Computed replacements in a helical minibinder against a CIA30 family protein

The surface covered by the binder combines nonpolar and aromatic side chains, a scattering of arginines, and loops rich in asparagine and glycine. It belongs to a CIA30 family protein from Rhodobacterales, and the sequence used may be a single domain of it. The binder is a 76-residue helical minibinder.

Target sequence: MQSITAFTWRYAADTVMGGVSTGRGWVEDGVLRLQGTVSTANNGGFIQIRADLPHGLSGDAVHLRVRGNGERYFVHLRSIHSTRPWLSYRAGFDTGPEWAEVTLPLGAFSPSRDPLPAQIRAEDVRSIGIVAYGRDHDADVRVSHIGV

Starting binder sequence: GLEKFVEEILYLLFMKYERNPKYGEAINVLADKMDDPEELKKLVKKVEGKSEEEIIKFLIKFTKEELEEIAKKLNQ

The predicted pose of the binder on its target:
Amino acid sequence: MQSITAFTWRYAADTVMGGVSTGRGWVEDGVLRLQGTVSTANNGGFIQIRADLPHGLSGDAVHLRVRGNGERYFVHLRSIHSTRPWLSYRAGFDTGPEWAEVTLPLGAFSPSRDPLPAQIRAEDVRSIGIVAYGRDHDADVRVSHIGV
Amino acid sequence: GLEKFVEEILYLLFMKYERNPKYGEAINVLADKMDDPEELKKLVKKVEGKSEEEIIKFLIKFTKEELEEIAKKLNQ
């Protein structure tokens, strides 16, 4: 497990394209925070924070140390095979109010579309995103460590 | 660079529209089209010299118009 401080994180929301979600993504006291109000109005419905992983991950799973507000969030992975950013692998996870480890087996990630390989290898991963997506809800998720 | 910026905006737009039932399979068709480097280069060339705000506005219009045209063809 590596601290999230080993990476450079960038926030984005649907407001860049006319959505109305509000929020913020930042690192504070060794903790990655993604917080806001997700709205599906104007065909929006996401806020996210993403980092490059130039050396990929190891093992057969994404491990997260997380806590949140009881909502469901998603990990989006891009690999060396993601020749375009819309070619990604996705898996969801639930949160509770206490810090816990979440394990997302790489085999449980679904490719967004062809021509992505059906299975993603940890060493091929090049980007990871934490995403609040797909419905009206308040987002409040914290991540301290990521790893395989 | 400019091409990566265009790609990231298209990614966000595709994520925005993929849940809209009006555009069902049209999203997949447009994404397949934009996977083609020649098609992406044509789009990037159309936005050369524009500010970031102008590029985003252009790509919003482009994506909506393409999805509507593709959806129309799919319903024929």
């Amino acid at each position: 497990m590596q601290s999230i401080t080993a990476f450079t994180w960038r926030y984005a929301a649907d407001t860049v394209m006319g959505g109305v979600s509000t929020g913020r993504g930042w690192v504070e006291d060794g903790v990655l925070r993604l917080q806001g109000t997700v709205s599906t109005a104007n065909n929006g419905g996401f806020i996210q924070i993403r980092a490059d992983l130039p050396h990929g991950l190891s093992g057969d799973a994404v491990h997260l140390r997380v806590r949140g507000n009881g909502e469901r969030y998603f990990v989006h992975l891009r690999s060396i095979h993601s020749t375009r950013p819309w070619l990604s692998y996705r898996a969801g996870f639930d949160t509770g109010p206490e810090w816990a480890e979440v394990t997302l087996p790489l085999g449980a990630f679904s490719p967004s579309r062809d021509p992505l390989p059906a299975q993603i290898r940890a060493e091929d991963v090049r980007s990871i995103g934490i995403v609040a997506y797909g419905r009206d809800h308040d987002a409040d998720v914290r991540v301290s460590h990521i790893g395989v | 660079g400019l091409e990566k910026f265009v790609e990231e905006i298209l990614y966000l737009l595709f994520m925005k529209y993929e849940r809209n039932p009006k555009y069902g399979e049209a999203i997949n068709v447009l994404a397949d089209k934009m996977d083609d480097p020649e098609e992406l280069k044509k789009l990037v060339k159309k936005v050369e010299g524009k500010s970031e705000e102008e590029i985003i506005k252009f790509l919003i219009k482009f994506t909506k118009e393409e999805l509507e045209e593709i959806a129309k063809k799919l319903n024929q």

On the target, the covered residues fall into three groups. V16, M17 and F46 form a nonpolar area. R50, R78, R84, R90 and R113 supply positive charge, with P85, W86 and L87 beside R84 in the same loop. N42, N43 and G44 form a polar loop, and Y133 and G134 complete the surface.

The binder's first helix makes most of the contacts in the starting design. Its E7, E8 and E18 form salt bridges with the target's R84, R78 and R90 respectively. L10, Y11 and F14 pack against W86, while L12, L13 and M15 cover M17, F46 and Y133. The second helix adds contacts with R84, W86 and R113.

Structures and outcomes alike are computed, not measured: a structure prediction model builds each complex, and its confidence in the interface is what ranks the variants. Each trial starts from the working design, meaning the best design so far.

Trial 1 makes the replacement D35→M near the end of the binder's second helix. D35 forms a salt bridge with the target's R113 and a hydrogen bond with W86, and its backbone hydrogen-bonds to R84. The replacement is predicted to stabilize the complex, and M35 enters the working design. The backbone bond to R84 remains, while the new side chain packs on R84, W86 and L87. The binder's E18 now forms a salt bridge with R113. A likely reason is that a long nonpolar side chain suits W86 and L87 better than a charged one does.

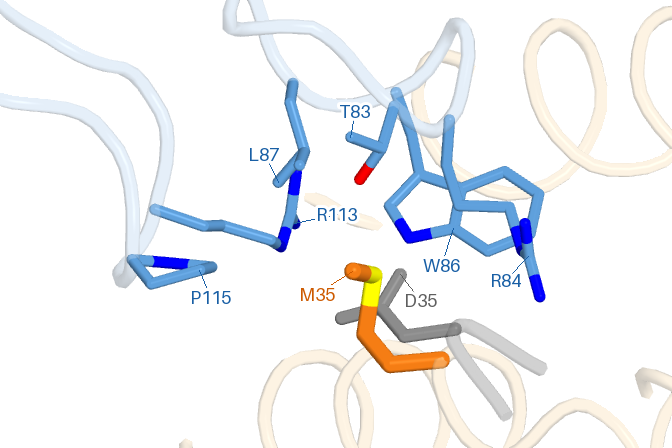
D35→M on the binder, with the old side chain gray, the new one orange, and target residues T83, R84, W86, L87, R113 and P115 blue. Only one of the repeated predictions is pictured each time, with dashes for its possible hydrogen bonds; the text goes by what most predictions agree on, which may be fewer bonds.

Trial 2 turns to the middle of the first helix with M15→N. M15 packs on the target's F46 and Y133. The replacement is computed to be strongly unfavorable, so the working design keeps M15. N15 makes only slight contact with R90 and Y133. Asparagine is shorter and polar, which probably leaves the nonpolar side of this site poorly covered.

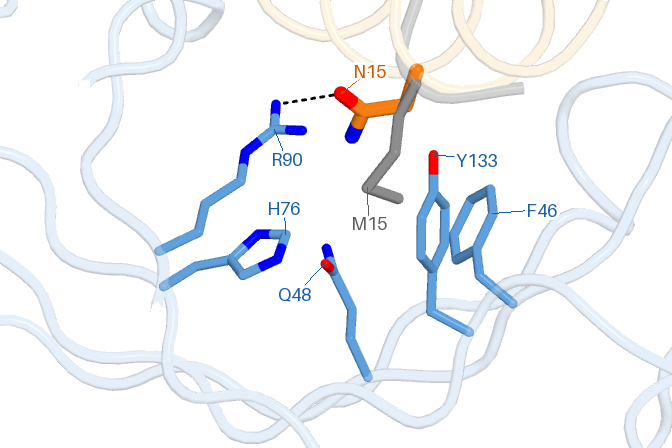
M15→N on the binder, with target residues F46, Q48, H76, R90 and Y133.

Trial 3 combines K16→R + R19→N, at the end of the first helix and in the loop after it. K16 hydrogen-bonds to the backbone of the target's N43 and packs on N43 and G44; R19 packs on Y133 and G134. The pair comes out ahead in the prediction and is carried forward. R16 now hydrogen-bonds to the backbone of M17, N42 and N43, and N19 hydrogen-bonds to Y133. The binder's N20 also gains a hydrogen bond to N43. Arginine can form more hydrogen bonds than lysine, which may contribute, but the two replacements are not tested apart.

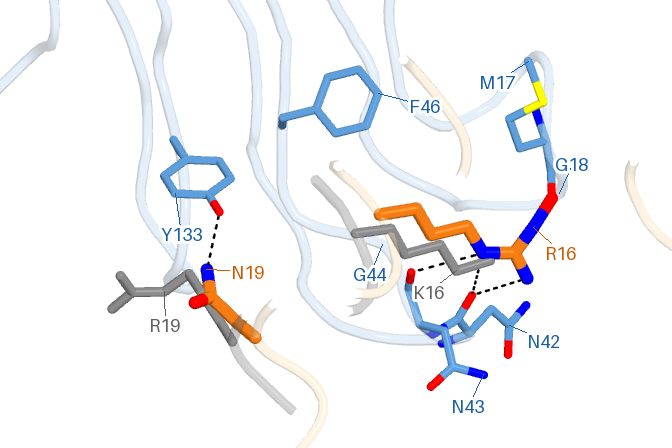
K16→R + R19→N on the binder, with target residues M17, G18, N42, N43, G44, F46 and Y133.

Trial 4 tests E7→R + L40→A. E7, early in the first helix, forms a salt bridge with the target's R84 and packs on R84 and P85. L40, in the third helix, makes slight contact with R84. Together the replacements are predicted to be highly deleterious, and neither is kept. The model finds no reliable placement for the variant, so no new contacts can be read. Repulsion between R7 and R84 is a plausible contributor, though the pair leaves each share unknown.

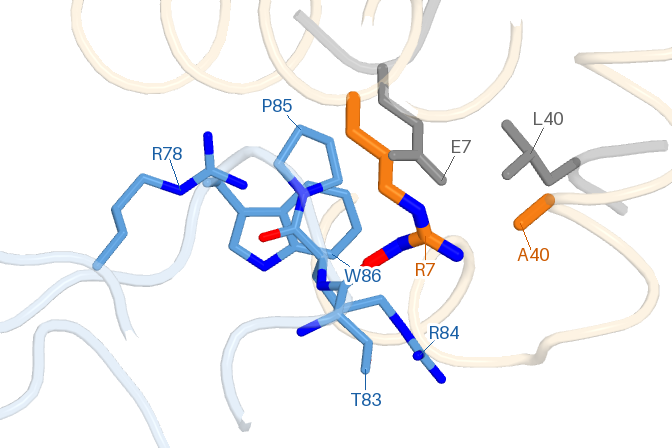
E7→R + L40→A on the binder, with target residues R78, T83, R84, P85 and W86.

Trial 5 makes a single replacement, E8→K, one position further along the first helix. E8 forms salt bridges with the target's R50 and R78 and packs on P85. The change is predicted to destabilize the complex severely, and E8 stays. K8 retains only a weak contact with P85, and the binder's A31 loses its backbone hydrogen bond to W86. The likely cause is charge: lysine cannot pair with two arginines and should be repelled by them.

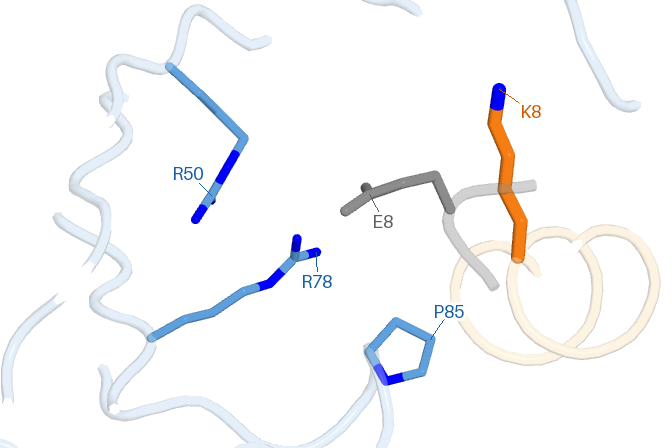
E8→K on the binder, with target residues R50, R78 and P85.

Trial 6 introduces E7→Y + L10→I + M35→F. E7 pairs with the target's R84 and packs on R84 and P85, and L10 packs on W86. M35 packs on R84, L87 and P115, with its backbone hydrogen-bonded to R84. The combination falls far behind in the prediction, and the working design is unchanged. The variant has no dependable modelled interface, so the contacts do not show which of the three replacements is responsible.

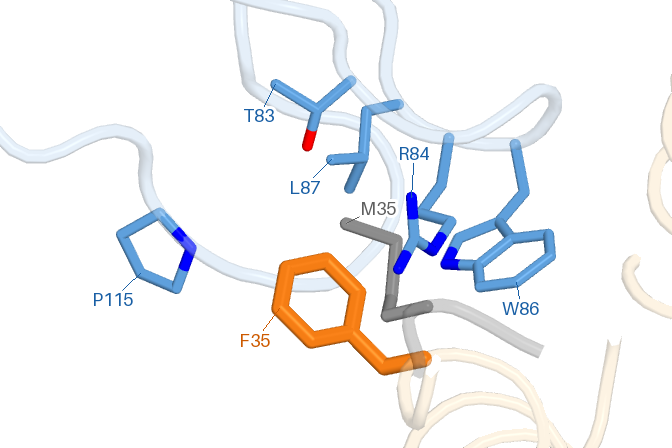
M35→F on the binder, with target residues T83, R84, W86, L87 and P115.

Trial 7 brings together E7→Q + I9→L + N20→S. E7 has its salt bridge with the target's R84 and packs on R84 and P85; I9 packs on M17; N20, in the loop after the first helix, hydrogen-bonds to N43. This set is expected to enhance affinity, and all three replacements join the working design. Q7 still packs on R84 and P85 without the salt bridge, L9 still covers M17, and S20 still bonds to N43. The binder's L12 also gains contact with V16. The charge at position 7 therefore appears dispensable in this combination, but the gain cannot be assigned to any one replacement.

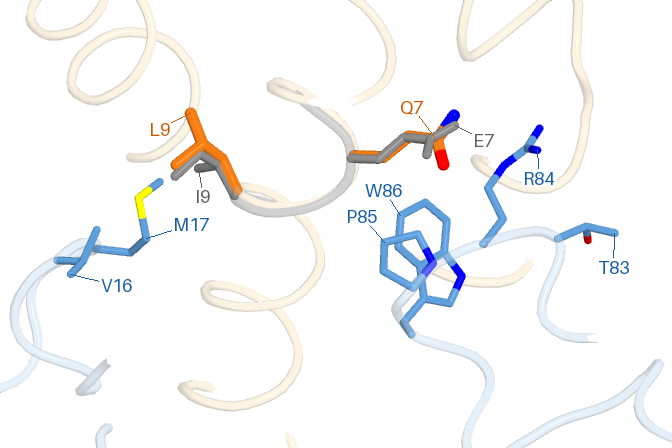
E7→Q + I9→L on the binder, with target residues V16, M17, T83, R84, P85 and W86.

Trial 8 changes two nonpolar residues of the first helix, L9→M + L13→V. Both leucines pack on the target's M17. The pair is computed to be highly unfavorable, and both leucines are retained. The binder shifts to a different pose, in which M9 lightly touches A12 and V16, and V13 lightly touches V16. Valine is smaller than leucine and may fill the space beside M17 less well, but the pair does not isolate that effect.

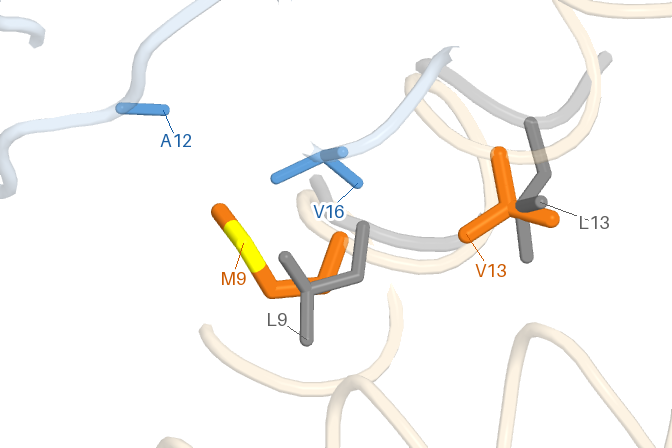
L9→M + L13→V, with the old binder laid onto the new pose and target residues A12 and V16 shown.

Trial 9 consists of E18→Q + I27→E + M35→H. E18, at the end of the first helix, forms salt bridges with the target's R90 and R113 and also hydrogen-bonds to Y133. I27, in the second helix, lies at the edge of contact with R113. M35 packs on R84, W86, L87 and P115, and its backbone bonds to R84. The set is expected to reduce affinity greatly, and the working design stands. No trustworthy interface emerges from the model. Glutamine at position 18 lacks the negative charge that pairs with two arginines, a possible part of the loss.

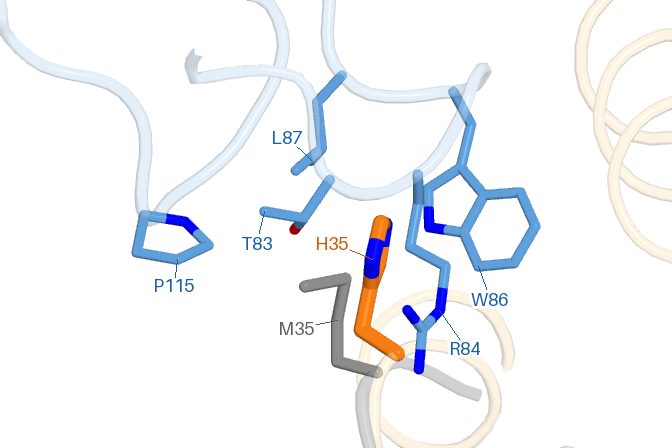
M35→H, with the variant laid onto the earlier design's pose and target residues T83, R84, W86, L87 and P115 shown.

Trial 10 tries L9→E + F14→Y + M35→A. L9 packs on the target's M17 and F14 on W86, while M35 packs on R84, W86, L87 and P115 and holds its backbone bond to R84. The combination comes out behind in the prediction, by a clear but not extreme margin, and is set aside. E9 still packs on M17 and Y14 on W86, but A35 keeps only the backbone bond. Alanine is probably too small to replace methionine's contacts, although the other two replacements may share in the loss.

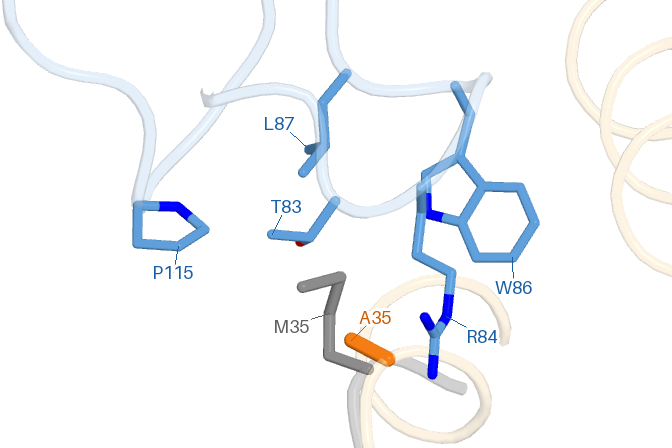
M35→A on the binder, with target residues T83, R84, W86, L87 and P115.

Trial 11 is a single replacement, F14→I, in the first helix. F14 packs on the target's W86. The change is predicted to be beneficial, and I14 becomes part of the working design. I14 also packs on W86, while the binder's A31 loses its contact with R113. These contacts do not explain the gain. They do suggest that a nonpolar side chain without an aromatic ring is enough beside W86.

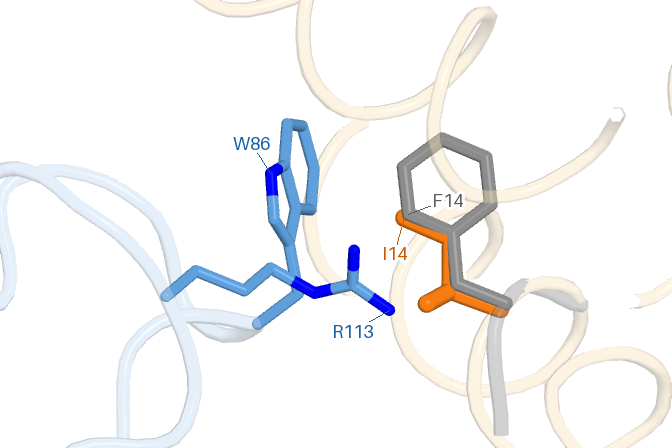
F14→I on the binder, with target residues W86 and R113.

Trial 12 spreads three replacements over the binder: M15→L + P37→W + L59→Y. M15 packs on the target's F46 and H76. P37, in the third helix, and L59, in the fourth, make only slight contact with R84 and M17 respectively. The set is predicted to destabilize the complex by a wide margin, so the original three residues remain. The model offers no firm placement to inspect. The added bulk at positions 37 and 59 is one possible cause, but the individual effects are unresolved.

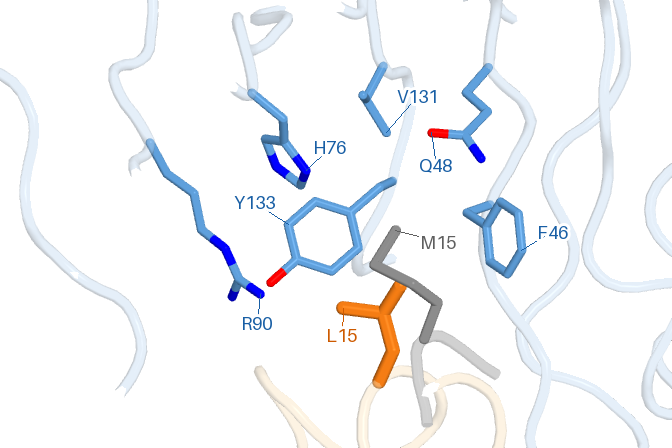
M15→L on the binder, with target residues F46, Q48, H76, R90, V131 and Y133.

Trial 13 pairs L10→K + E18→D, both in the first helix. L10 packs on the target's W86, and E18 forms salt bridges with R90 and R113. The result is computed to be very unfavorable, and the working design keeps both residues. The interface is again too uncertain to read. Lysine places a charge where a nonpolar side chain had met W86, which may hurt, but the shorter aspartate at position 18 could matter as well.

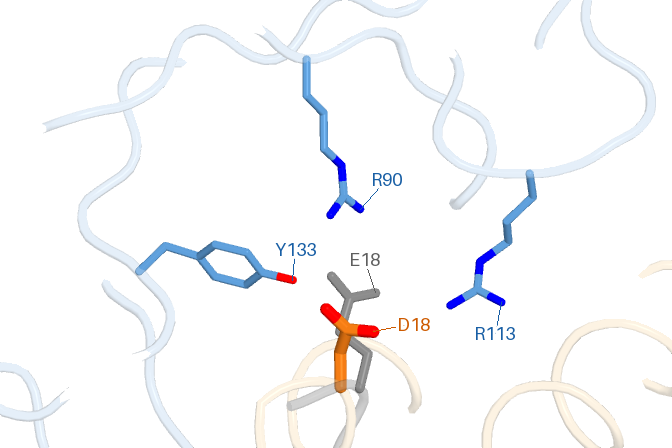
E18→D, with the variant laid onto the earlier design's pose and target residues R90, R113 and Y133 shown.

Trial 14 tests L12→Y + N19→V. L12, in the first helix, packs on the target's V16, M17 and F46. N19, in the following loop, packs on Y133 and G134. The pair is predicted to be strongly deleterious, and neither replacement is adopted. The predicted complex is not clear enough to give new contacts. Tyrosine is much larger than leucine and may not fit among V16, M17 and F46; the share due to V19 is unknown.

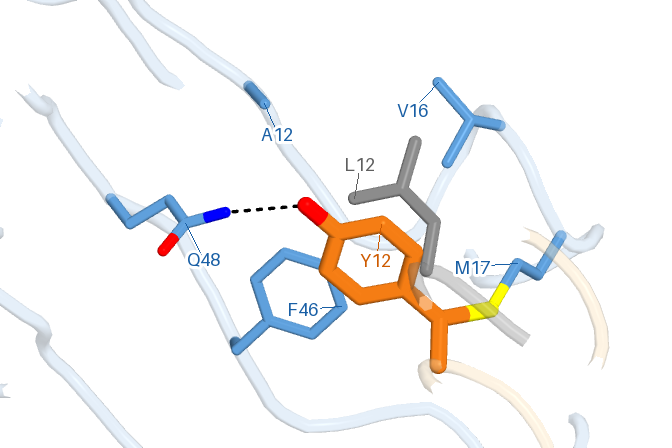
L12→Y on the binder, with target residues A12, V16, M17, F46 and Q48.

Trial 15 makes the replacements E8→D + Y17→M in the first helix. E8 forms salt bridges with the target's R50 and R78 and packs on P85, while Y17 packs on N43. This combination lands far behind the working design in the prediction, which therefore retains E8 and Y17. The model does not place the variant with any certainty. Aspartate keeps the negative charge but is shorter, so it may reach the two arginines less well; the change at position 17 may also contribute.

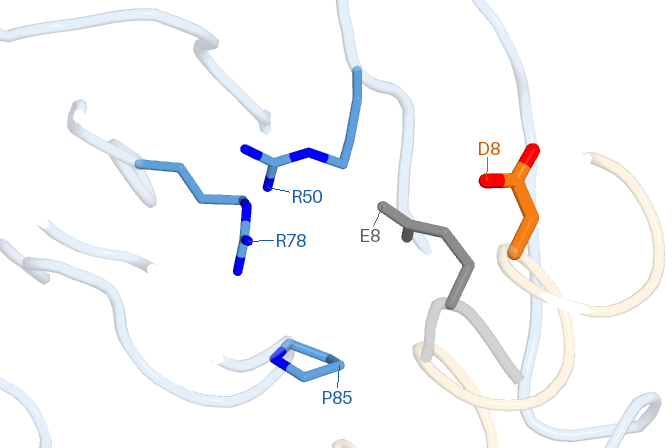
E8→D on the binder, with target residues R50, R78 and P85.

Trial 16 returns to the loop after the first helix with one replacement, S20→L. S20 hydrogen-bonds to the target's N43 and packs on it. The change is expected to reduce affinity sharply, and S20 stays in place. L20 still packs on N43, but the hydrogen bond is gone. The binder's R16 also loses its hydrogen bond to the backbone of G18, and M15 loses contact with H76. Leucine's side chain cannot form hydrogen bonds, which makes it a poor match for a polar asparagine.

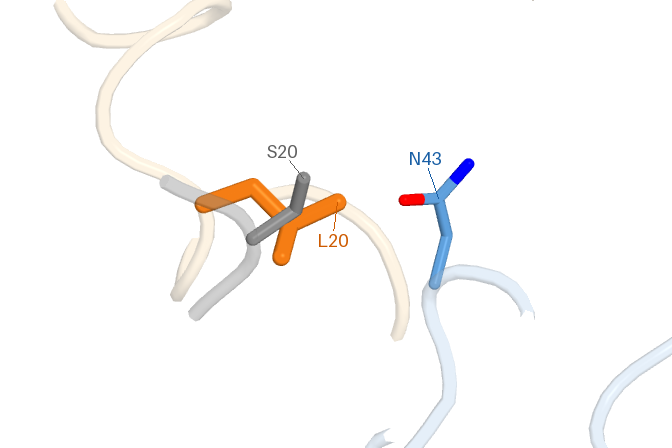
S20→L on the binder, with target residue N43.

Trial 17 replaces one residue in the first helix, L9→N. L9 packs on the target's M17. The change is predicted to be neutral, and the working design continues with L9. N9 also packs on M17. Around it, the binder's R16 gains contact with M17 and A31 with R113, while L12 loses contact with V16. Position 9 seems to tolerate a polar side chain of moderate size, perhaps because contact with M17 survives.

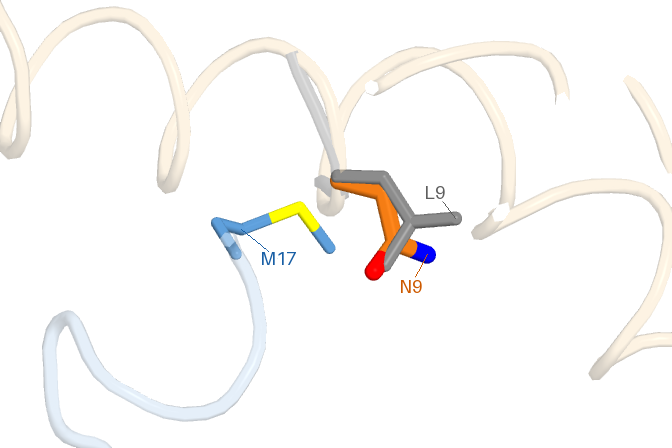
L9→N on the binder, with target residue M17.

Trial 18 combines Q7→M + I14→F + M35→D, the last two restoring residues of the starting design. Q7 packs on the target's R84 and P85, and I14 packs on W86. M35 packs on R84, W86 and L87, with its backbone bonded to R84. The set is computed to be highly unfavorable, and none of it is kept. M7 and F14 touch the same target residues as before. D35 regains its salt bridge with R113 and hydrogen bond to W86, but the binder's E18 loses its own salt bridge with R113. The charge at position 35 may thus gain little that E18 does not already provide, though the three effects remain mixed.

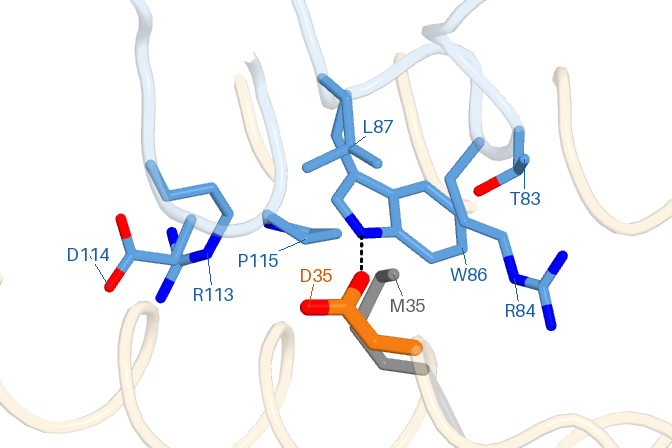
M35→D on the binder, with target residues T83, R84, W86, L87, R113, D114 and P115.

Trial 19 makes three replacements, Y11→E + Y17→V + N19→A. Y11, in the first helix, hydrogen-bonds to the target's Q48 and packs on Q48, P85 and W86. Y17 packs on N43, and N19 packs on Y133 and G134. Together they are predicted to destabilize the complex heavily, and the working design is left as it was. No new contacts can be taken from the uncertain model. Losing the aromatic ring of Y11 beside P85 and W86 is a plausible contributor, but not an isolated one.

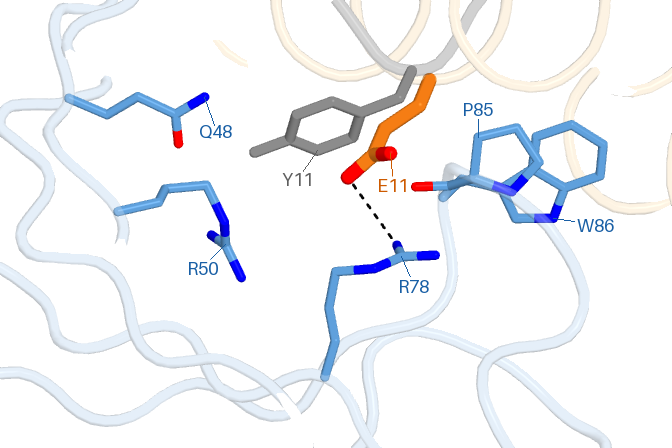
Y11→E on the binder, with target residues Q48, R50, R78, P85 and W86.

The best design overall is the one that emerges from trial 11. It differs from the start by E7→Q, I9→L, F14→I, K16→R, R19→N, N20→S and D35→M, and the complex is predicted to be far more favorable than the starting one.

Final binder sequence: GLEKFVQELLYLLIMRYENSPKYGEAINVLADKMMDPEELKKLVKKVEGKSEEEIIKFLIKFTKEELEEIAKKLNQ

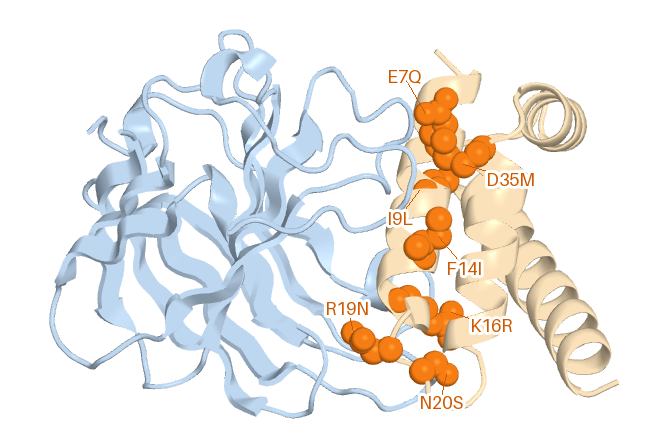
The whole final complex, with the target pale blue, the binder pale orange, and side chains that differ from the start shown as orange spheres.

For this target, the predictions favor a binder whose first helix carries most of the interface, supported by the loop after it and the end of the second helix. The clearest charge requirement is at position 8, where glutamate faces the target's R50 and R78: lysine alone is strongly disfavored, and aspartate fails in a pair. Glutamate at position 18, facing R90 and R113, also looks valuable, though its replacements are tested only in company. Position 7 is different, since glutamine appears in a favorable combination without the salt bridge to R84.

Nonpolar contact matters beside W86, M17 and F46. Isoleucine is favored over phenylalanine at position 14, and methionine over asparagine at position 15, each in a single replacement. Methionine also beats aspartate at position 35, where it reaches R84, W86 and L87; phenylalanine, histidine and alanine there occur only in unsuccessful combinations. Leucines at positions 10, 12 and 13 and tyrosine at position 11 remain the best-supported choices, with the same caution. Position 9 is more forgiving, as asparagine alone is neutral.

Near the target's N42 and N43, polar side chains are preferred. Arginine at position 16 and asparagine at position 19 arrive together in a favorable pair, and serine at position 20 is strongly preferred over leucine. The predictions advise against positive charge facing R50 and R78, a short polar residue at position 15, and a nonpolar side chain in place of the hydrogen bond to N43. Whether the final design binds at all remains to be tested by experiment.